A binder at this site had to cover exposed aromatic and aliphatic side chains while also satisfying the charges around them, acidic in one loop and basic nearby. The target was a fibronectin type-III domain-containing protein from a Chlamydiota bacterium, and the binder was a nanobody.

Target sequence: MIIVLFSCTKSNKKVDITRPKLTNNPSWDDVCTNRKPLLSFYISRGGIGKRTYIVNLDTEPEFNSPNFIEYKNIEELDEFIVQKRVEKPLVDKIRYYFRAKAVDSEGNESKWAYTRFSLDTDYNKKFMNLTEQKFKA

Starting nanobody: QVQLVESGGGLVQPGGSLRLSCVDSRSISSYDILNWYRQAPGKERELVAALFPDGETYYADSVKGRFTISRDNAKNTVYLQMRDLKPEDTAVYYCNLYDVRTGRRSPWGQGTQVTVSS

Residues are numbered sequentially along each chain, without an antibody numbering scheme. All structures and binding effects here were computed rather than measured, and may be mistaken.

The target's Y42, F80 and I81 supplied the nonpolar surface, with D78 and E79 as the acidic groups and K21 and R45 as the basic ones. Each design was built on, and compared with, the best one so far, called the baseline.

## Design 1: V100I/R101T

In the binder's CDR3, V100 rested against the target's Y42 and I81, while R101 only grazed Q83. For this binder, V100I/R101T was predicted to hinder binding. The variant could not be placed reliably, so neither the extra methyl group nor the lost charge could be singled out.

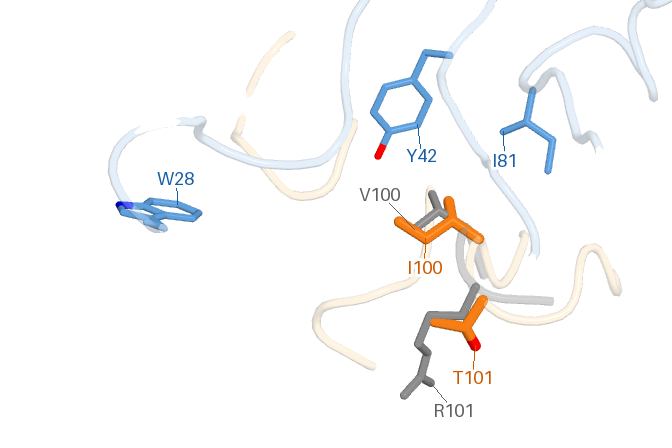
V100I/R101T near the target's W28, Y42 and I81, with old side chains in gray, new ones in orange and target residues in blue. Dashes in these pictures mark polar contacts in a single prediction; a bond that most other predictions lack is treated as absent in the text.

## Design 2: Y31T/V100I

Isoleucine again replaced the valine touching Y42 and I81, this time alongside a mutation of CDR1's Y31, which had no lasting target contact. The computed verdict on Y31T/V100I was unfavorable. Its position on the target was uncertain, but the shared mutation cast suspicion on V100I.

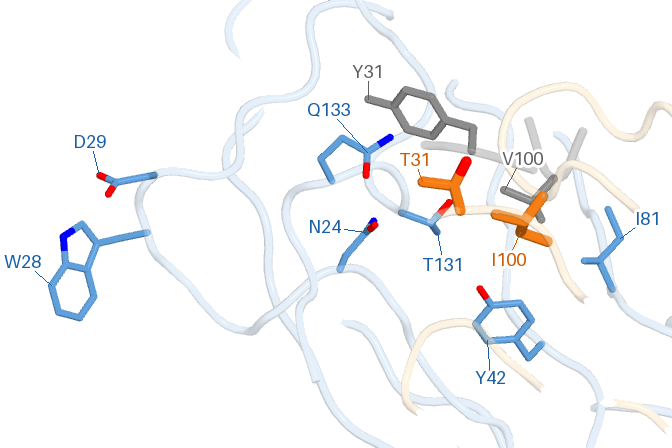
Y31T/V100I with the target's W28, D29, Y42 and I81.

## Design 3: Y31D/R105K

The binder's Y31 had no regular partner, whereas R105 in CDR3 formed a salt bridge with the target's E79. Y31D/R105K was a predicted loss for binding, and gave no dependable structure. Lysine keeps the charge but lacks arginine's reach and broad hydrogen-bonding group, which may have mattered.

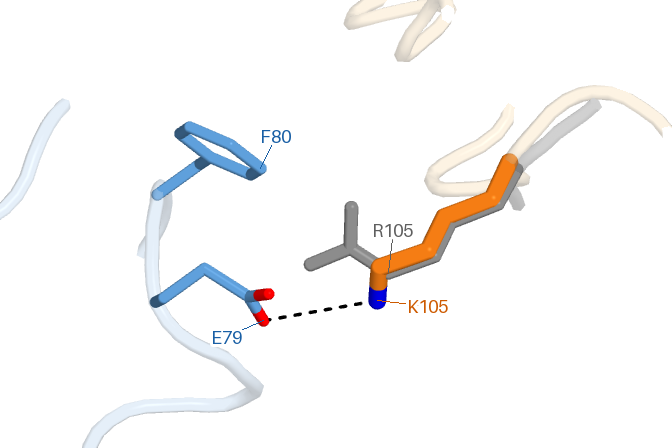
R105K beside the target's E79 and F80.

## Design 4: E56W/R105N

In CDR2, E56 lay against the target's K21 and paired with its charge, while R105 paired with E79. Modelled binding strength for E56W/R105N seemed lower than for the baseline. No clear binding geometry emerged. Neither neutral replacement could form a salt bridge, a plausible cost.

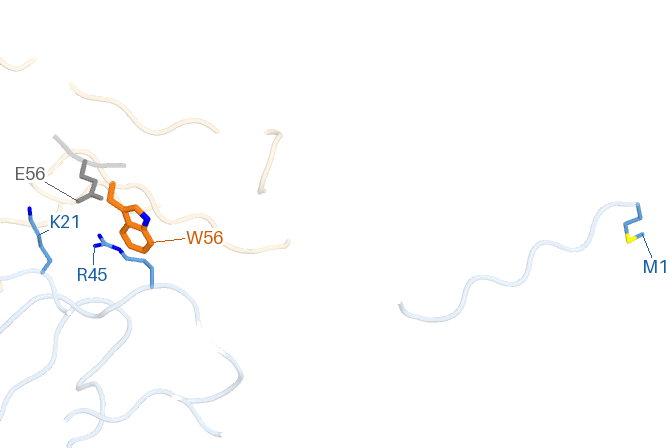
E56W with the target's M1, K21 and R45.

## Design 5: Y31D/V100L

Aspartate returned at the noncontacting position 31, and leucine replaced the valine beside the target's Y42 and I81. This pair was expected to hinder binding. The complex was too uncertain to interpret, though a larger side chain at 100 had again accompanied a setback.

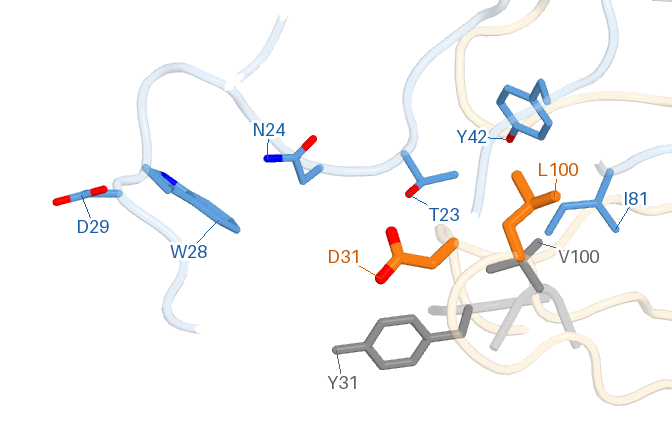
Y31D/V100L near the target's N24, W28, Y42 and I81.

## Design 6: F52L/R101L

CDR2's F52 contacted the target's Y42 and F80, and R101 brushed Q83. For F52L/R101L, the predicted verdict was unfavorable, with no trustworthy placement. Leucine is hydrophobic, but may have been a poor substitute for a flat ring between aromatic partners.

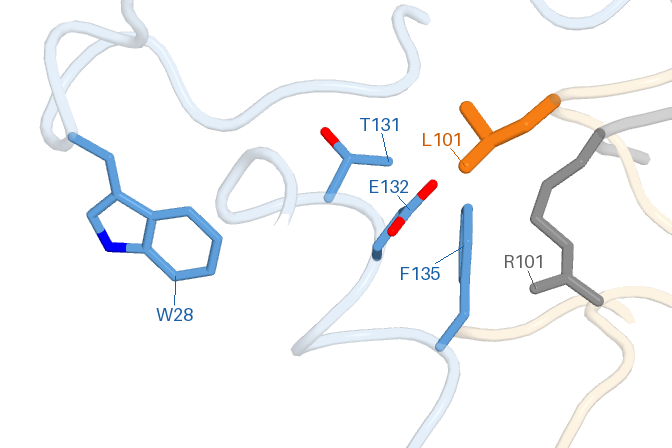
R101L with the target's W28, T131, E132 and F135.

## Design 7: Y58D/V100F

The binder's Y58, in CDR2, leaned on the target's R45, and V100 met Y42 and I81. Y58D/V100F was computed as a loss for binding. Its contacts could not be established. Aspartate might have attracted R45, but it sacrificed a ring, and phenylalanine may have crowded position 100.

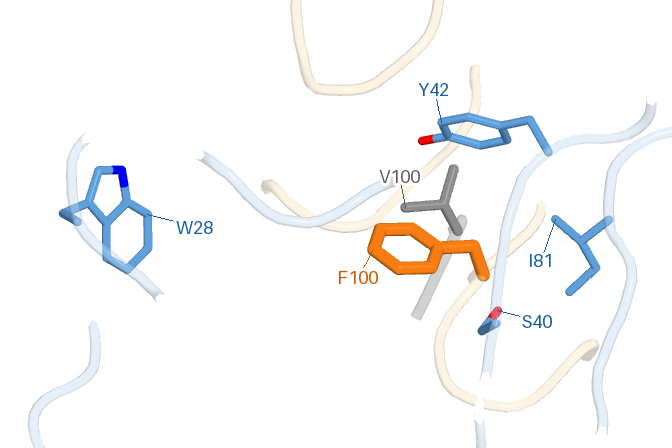
V100F among the target's W28, S40, Y42 and I81.

## Design 8: F52Y/E56D

These CDR2 mutations added a hydroxyl to the ring touching the target's Y42 and F80, and shortened the acid paired with K21. Predicted binding for F52Y/E56D seemed stronger than for the baseline, and both were carried forward.

The binder shifted on the target. Y52 kept Y42, exchanged F80 for K21 and hydrogen-bonded to R45, while D56 preserved the contact and salt bridge with K21. Tyrosine probably suited this border between aromatic and charged surface, although its effect was not separated from that of D56.

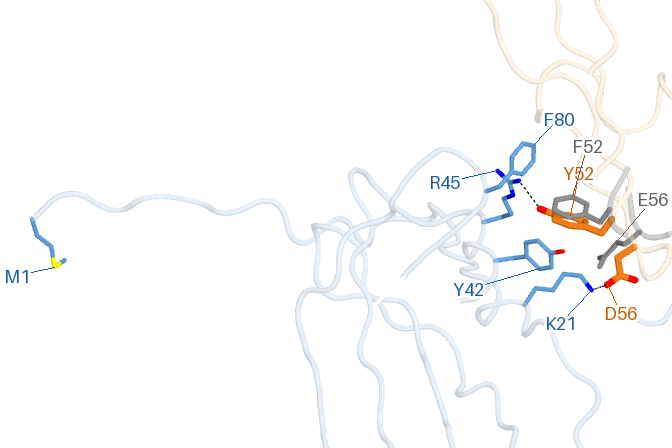
F52Y/E56D with the target's K21, Y42, R45 and F80.

## Design 9: Y31K/Y98S

Y31 lacked a stable contact, but CDR3's Y98 hydrogen-bonded to the target's D78 and nestled against D78, F80 and I81. For this binder, Y31K/Y98S was predicted to hinder binding severely. No reliable complex resulted. Serine retains a hydroxyl, but is probably too short to reach D78 or cover the nonpolar patch.

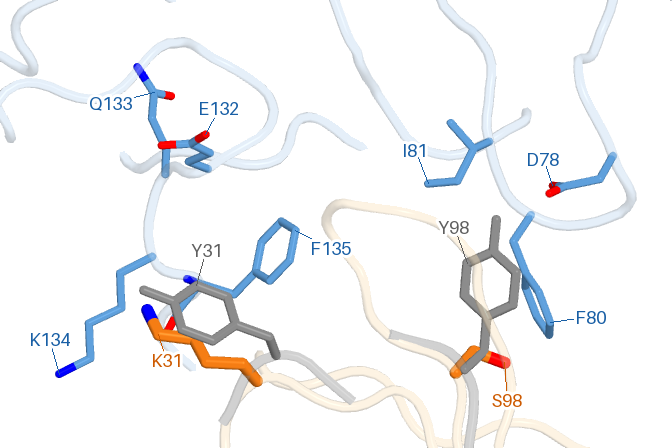
Y31K/Y98S laid onto the earlier design's pose, near the target's D78, F80, I81 and E132.

## Design 10: I33V/Y58K

CDR1's I33 touched the target's Y42 and F80, while Y58 lay along R45. The modelled verdict on I33V/Y58K was strongly unfavorable, and the binder's placement was unresolved. Valine offered less nonpolar surface, and lysine may have been repelled by R45.

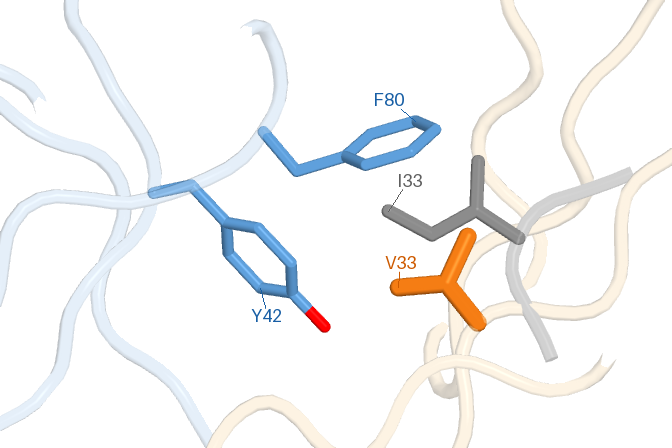
I33V beside the target's Y42 and F80.

## Design 11: D54Q/Y98M

CDR2's D54 formed a salt bridge with the target's K21, and Y98 engaged D78, F80 and I81. D54Q/Y98M was a large predicted loss for binding. Without a credible structure, chemistry could only suggest why: glutamine removed the charge, and methionine offered neither ring nor hydroxyl.

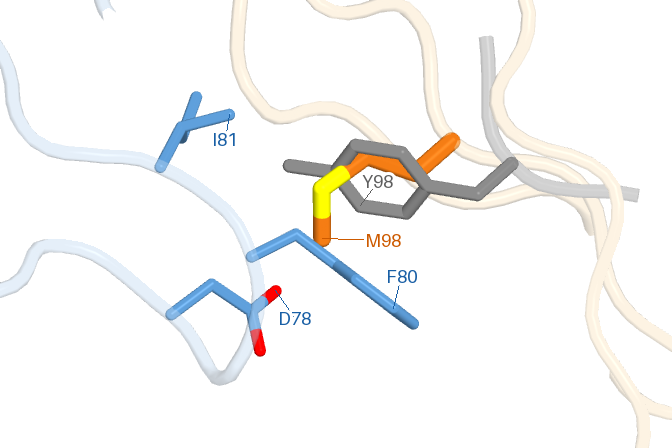
Y98M with the target's D78, F80 and I81.

## Design 12: N35G/Y52N

The binder's N35, in CDR1, touched the target's F80, while Y52 contacted K21 and Y42 and hydrogen-bonded to R45. Computed binding strength for N35G/Y52N seemed far below the baseline's. The arrangement was uncertain, but shrinking both residues may have left the target's aromatic rings poorly covered.

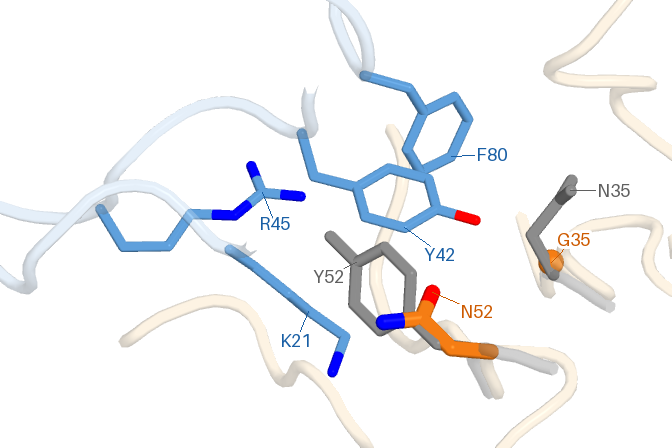
N35G/Y52N laid onto the earlier design's pose, with the target's K21, Y42, R45 and F80.

## Design 13: Y58W/G103A

Y58 rested on the target's R45, and CDR3's G103 made no consistent contact. Y58W/G103A was predicted to help binding, and became the baseline.

W58 stayed against R45, and A103 lightly brushed L77, D78, I81 and Q83. An indole offers arginine a broad face, and alanine may have steadied the loop, but either mutation could have been responsible.

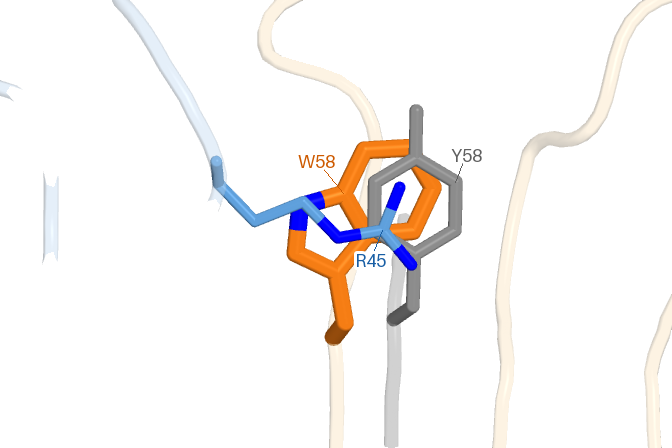
Y58W against the target's R45.

## Design 14: Y98W/R101K

Y98 still met the target's D78, F80 and I81, and R101 now lay against W28. Looking at Y98W/R101K, the predicted verdict was strongly unfavorable. No convincing fit was found. Tryptophan may have been too bulky for tyrosine's place, or lysine a poorer partner for W28.

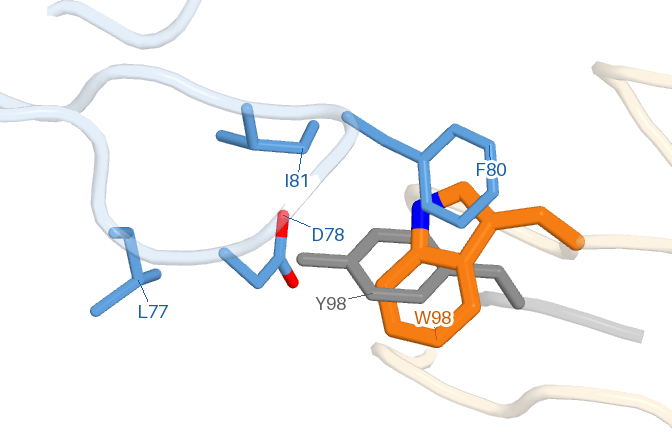
Y98W among the target's L77, D78, F80 and I81.

## Design 15: I33V/Y98F

This design trimmed I33, which touched the target's Y42 and F80, and removed the hydroxyl through which Y98 bonded to D78. I33V/Y98F was a computed loss for binding.

V33 kept its partners, and F98 still contacted D78, F80 and I81, but the hydrogen bond was gone. The binder's R105 moved its salt bridge from E79 to D78, and both it and A50 gained contact with F80. These adjustments apparently did not repay the missing hydroxyl, the smaller residue at 33, or both.

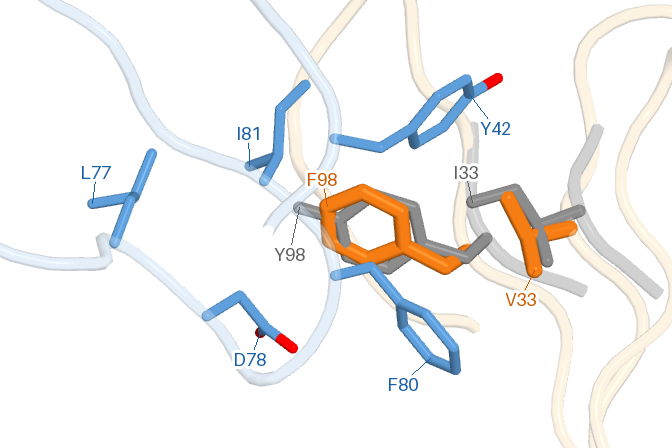
I33V/Y98F with the target's Y42, D78, F80 and I81.

## Design 16: W58R/A103F

W58 lay against the target's R45, while A103 skimmed L77, D78, I81 and Q83. Predicted binding for W58R/A103F seemed much weaker than for the baseline.

F103 reached L38, S40, L77 and I81, but R58 put a positive charge against R45. The binder's Y52 also lost its K21 contact and its hydrogen bond to R45. Repulsion was a likely cause, consistent with the earlier lysine at 58, though the bulky F103 could also have disturbed the fit.

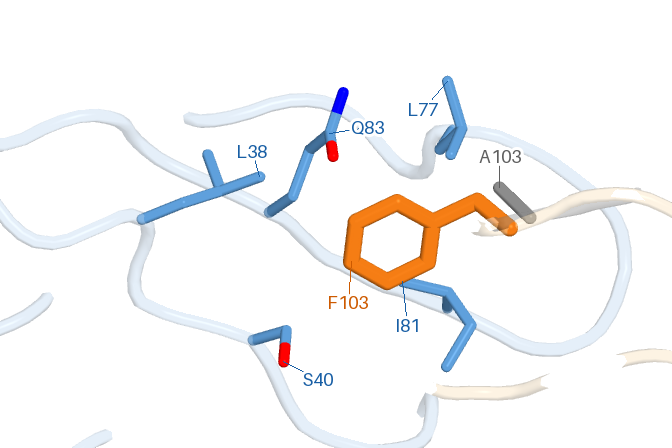
A103F with the target's L38, S40, L77, I81 and Q83.

## Design 17: S30R/W58Y

CDR1's S30 had no persistent target contact, and W58, against the target's R45, reverted to tyrosine. For this binder, S30R/W58Y was predicted to help binding, and both mutations were kept.

Y58 maintained the R45 contact, and R30 found no steady partner. Elsewhere, the backbone of the binder's V100 gained a hydrogen bond to W28. That may have contributed, but the mutated residues' own contacts did not explain the gain.

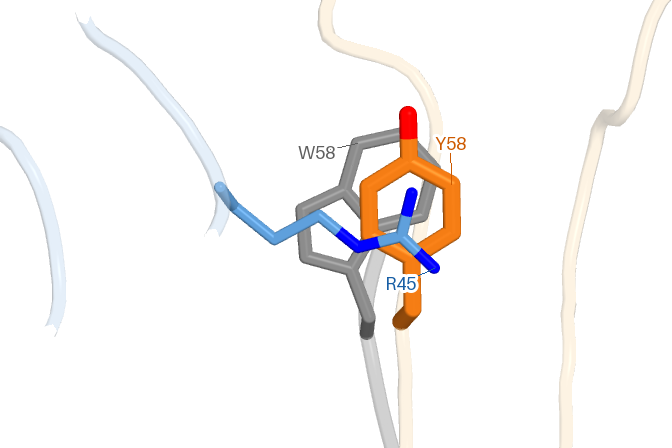
W58Y beside the target's R45.

## Design 18: Y52V/Y98K

Y52 touched the target's Y42 and hydrogen-bonded to R45, while Y98 engaged D78, F80 and I81. The computed verdict on Y52V/Y98K was strongly unfavorable, with no dependable placement. Lysine could in principle pair with D78, but losing both rings and their hydroxyls probably cost more.

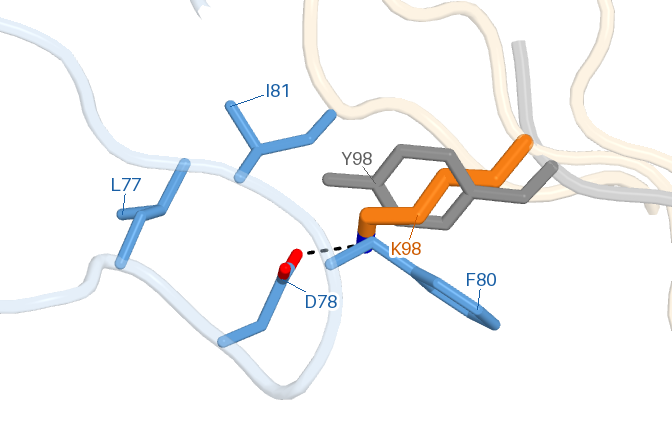
Y98K with the target's L77, D78, F80 and I81.

## What the predictions favored

Design 17 was the best overall, carrying S30R/F52Y/E56D/G103A relative to the start. Its predicted binding was far better than the starting nanobody's, with moderate confidence in the modelled interface.

Final nanobody: QVQLVESGGGLVQPGGSLRLSCVDSRSISRYDILNWYRQAPGKERELVAALYPDGDTYYADSVKGRFTISRDNAKNTVYLQMRDLKPEDTAVYYCNLYDVRTARRSPWGQGTQVTVSS

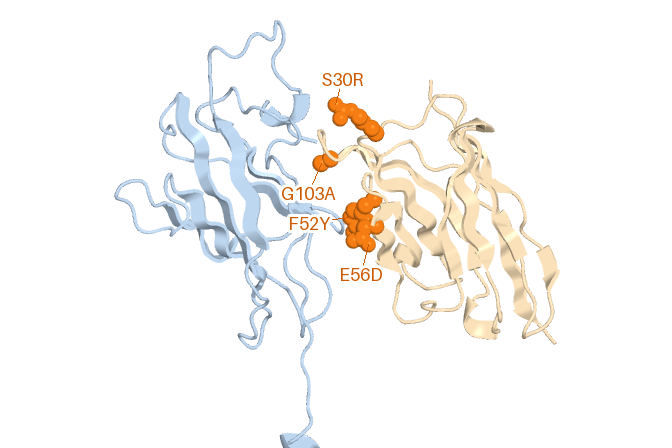
The final complex, with the target in pale blue, the binder in pale orange and side chains that differ from the start as orange spheres.

Because mutations came in pairs, the preferences at single positions remained inferences. The predictions favored close coverage of the target's Y42, F80 and I81, with tyrosines that joined ring contacts to hydrogen bonds: the binder's Y98 to D78 and Y52 to R45. I33, N35, L47 and A50 surrounded F80, while a compact V100 touched Y42 and, together with R101, W28.

Around that core, they favored acids at 54 and 56 facing K21, an aromatic ring at 58 against R45, and R105 and the framework's Y37 engaging E79. R30 and A103 were retained without a clear contact role.

The changes to avoid were those that accompanied predicted losses: replacing Y98, removing the ring at 52, enlarging V100, trimming I33, neutralizing the salt-bridging residues, or putting a charge at 58, especially a positive one beside R45.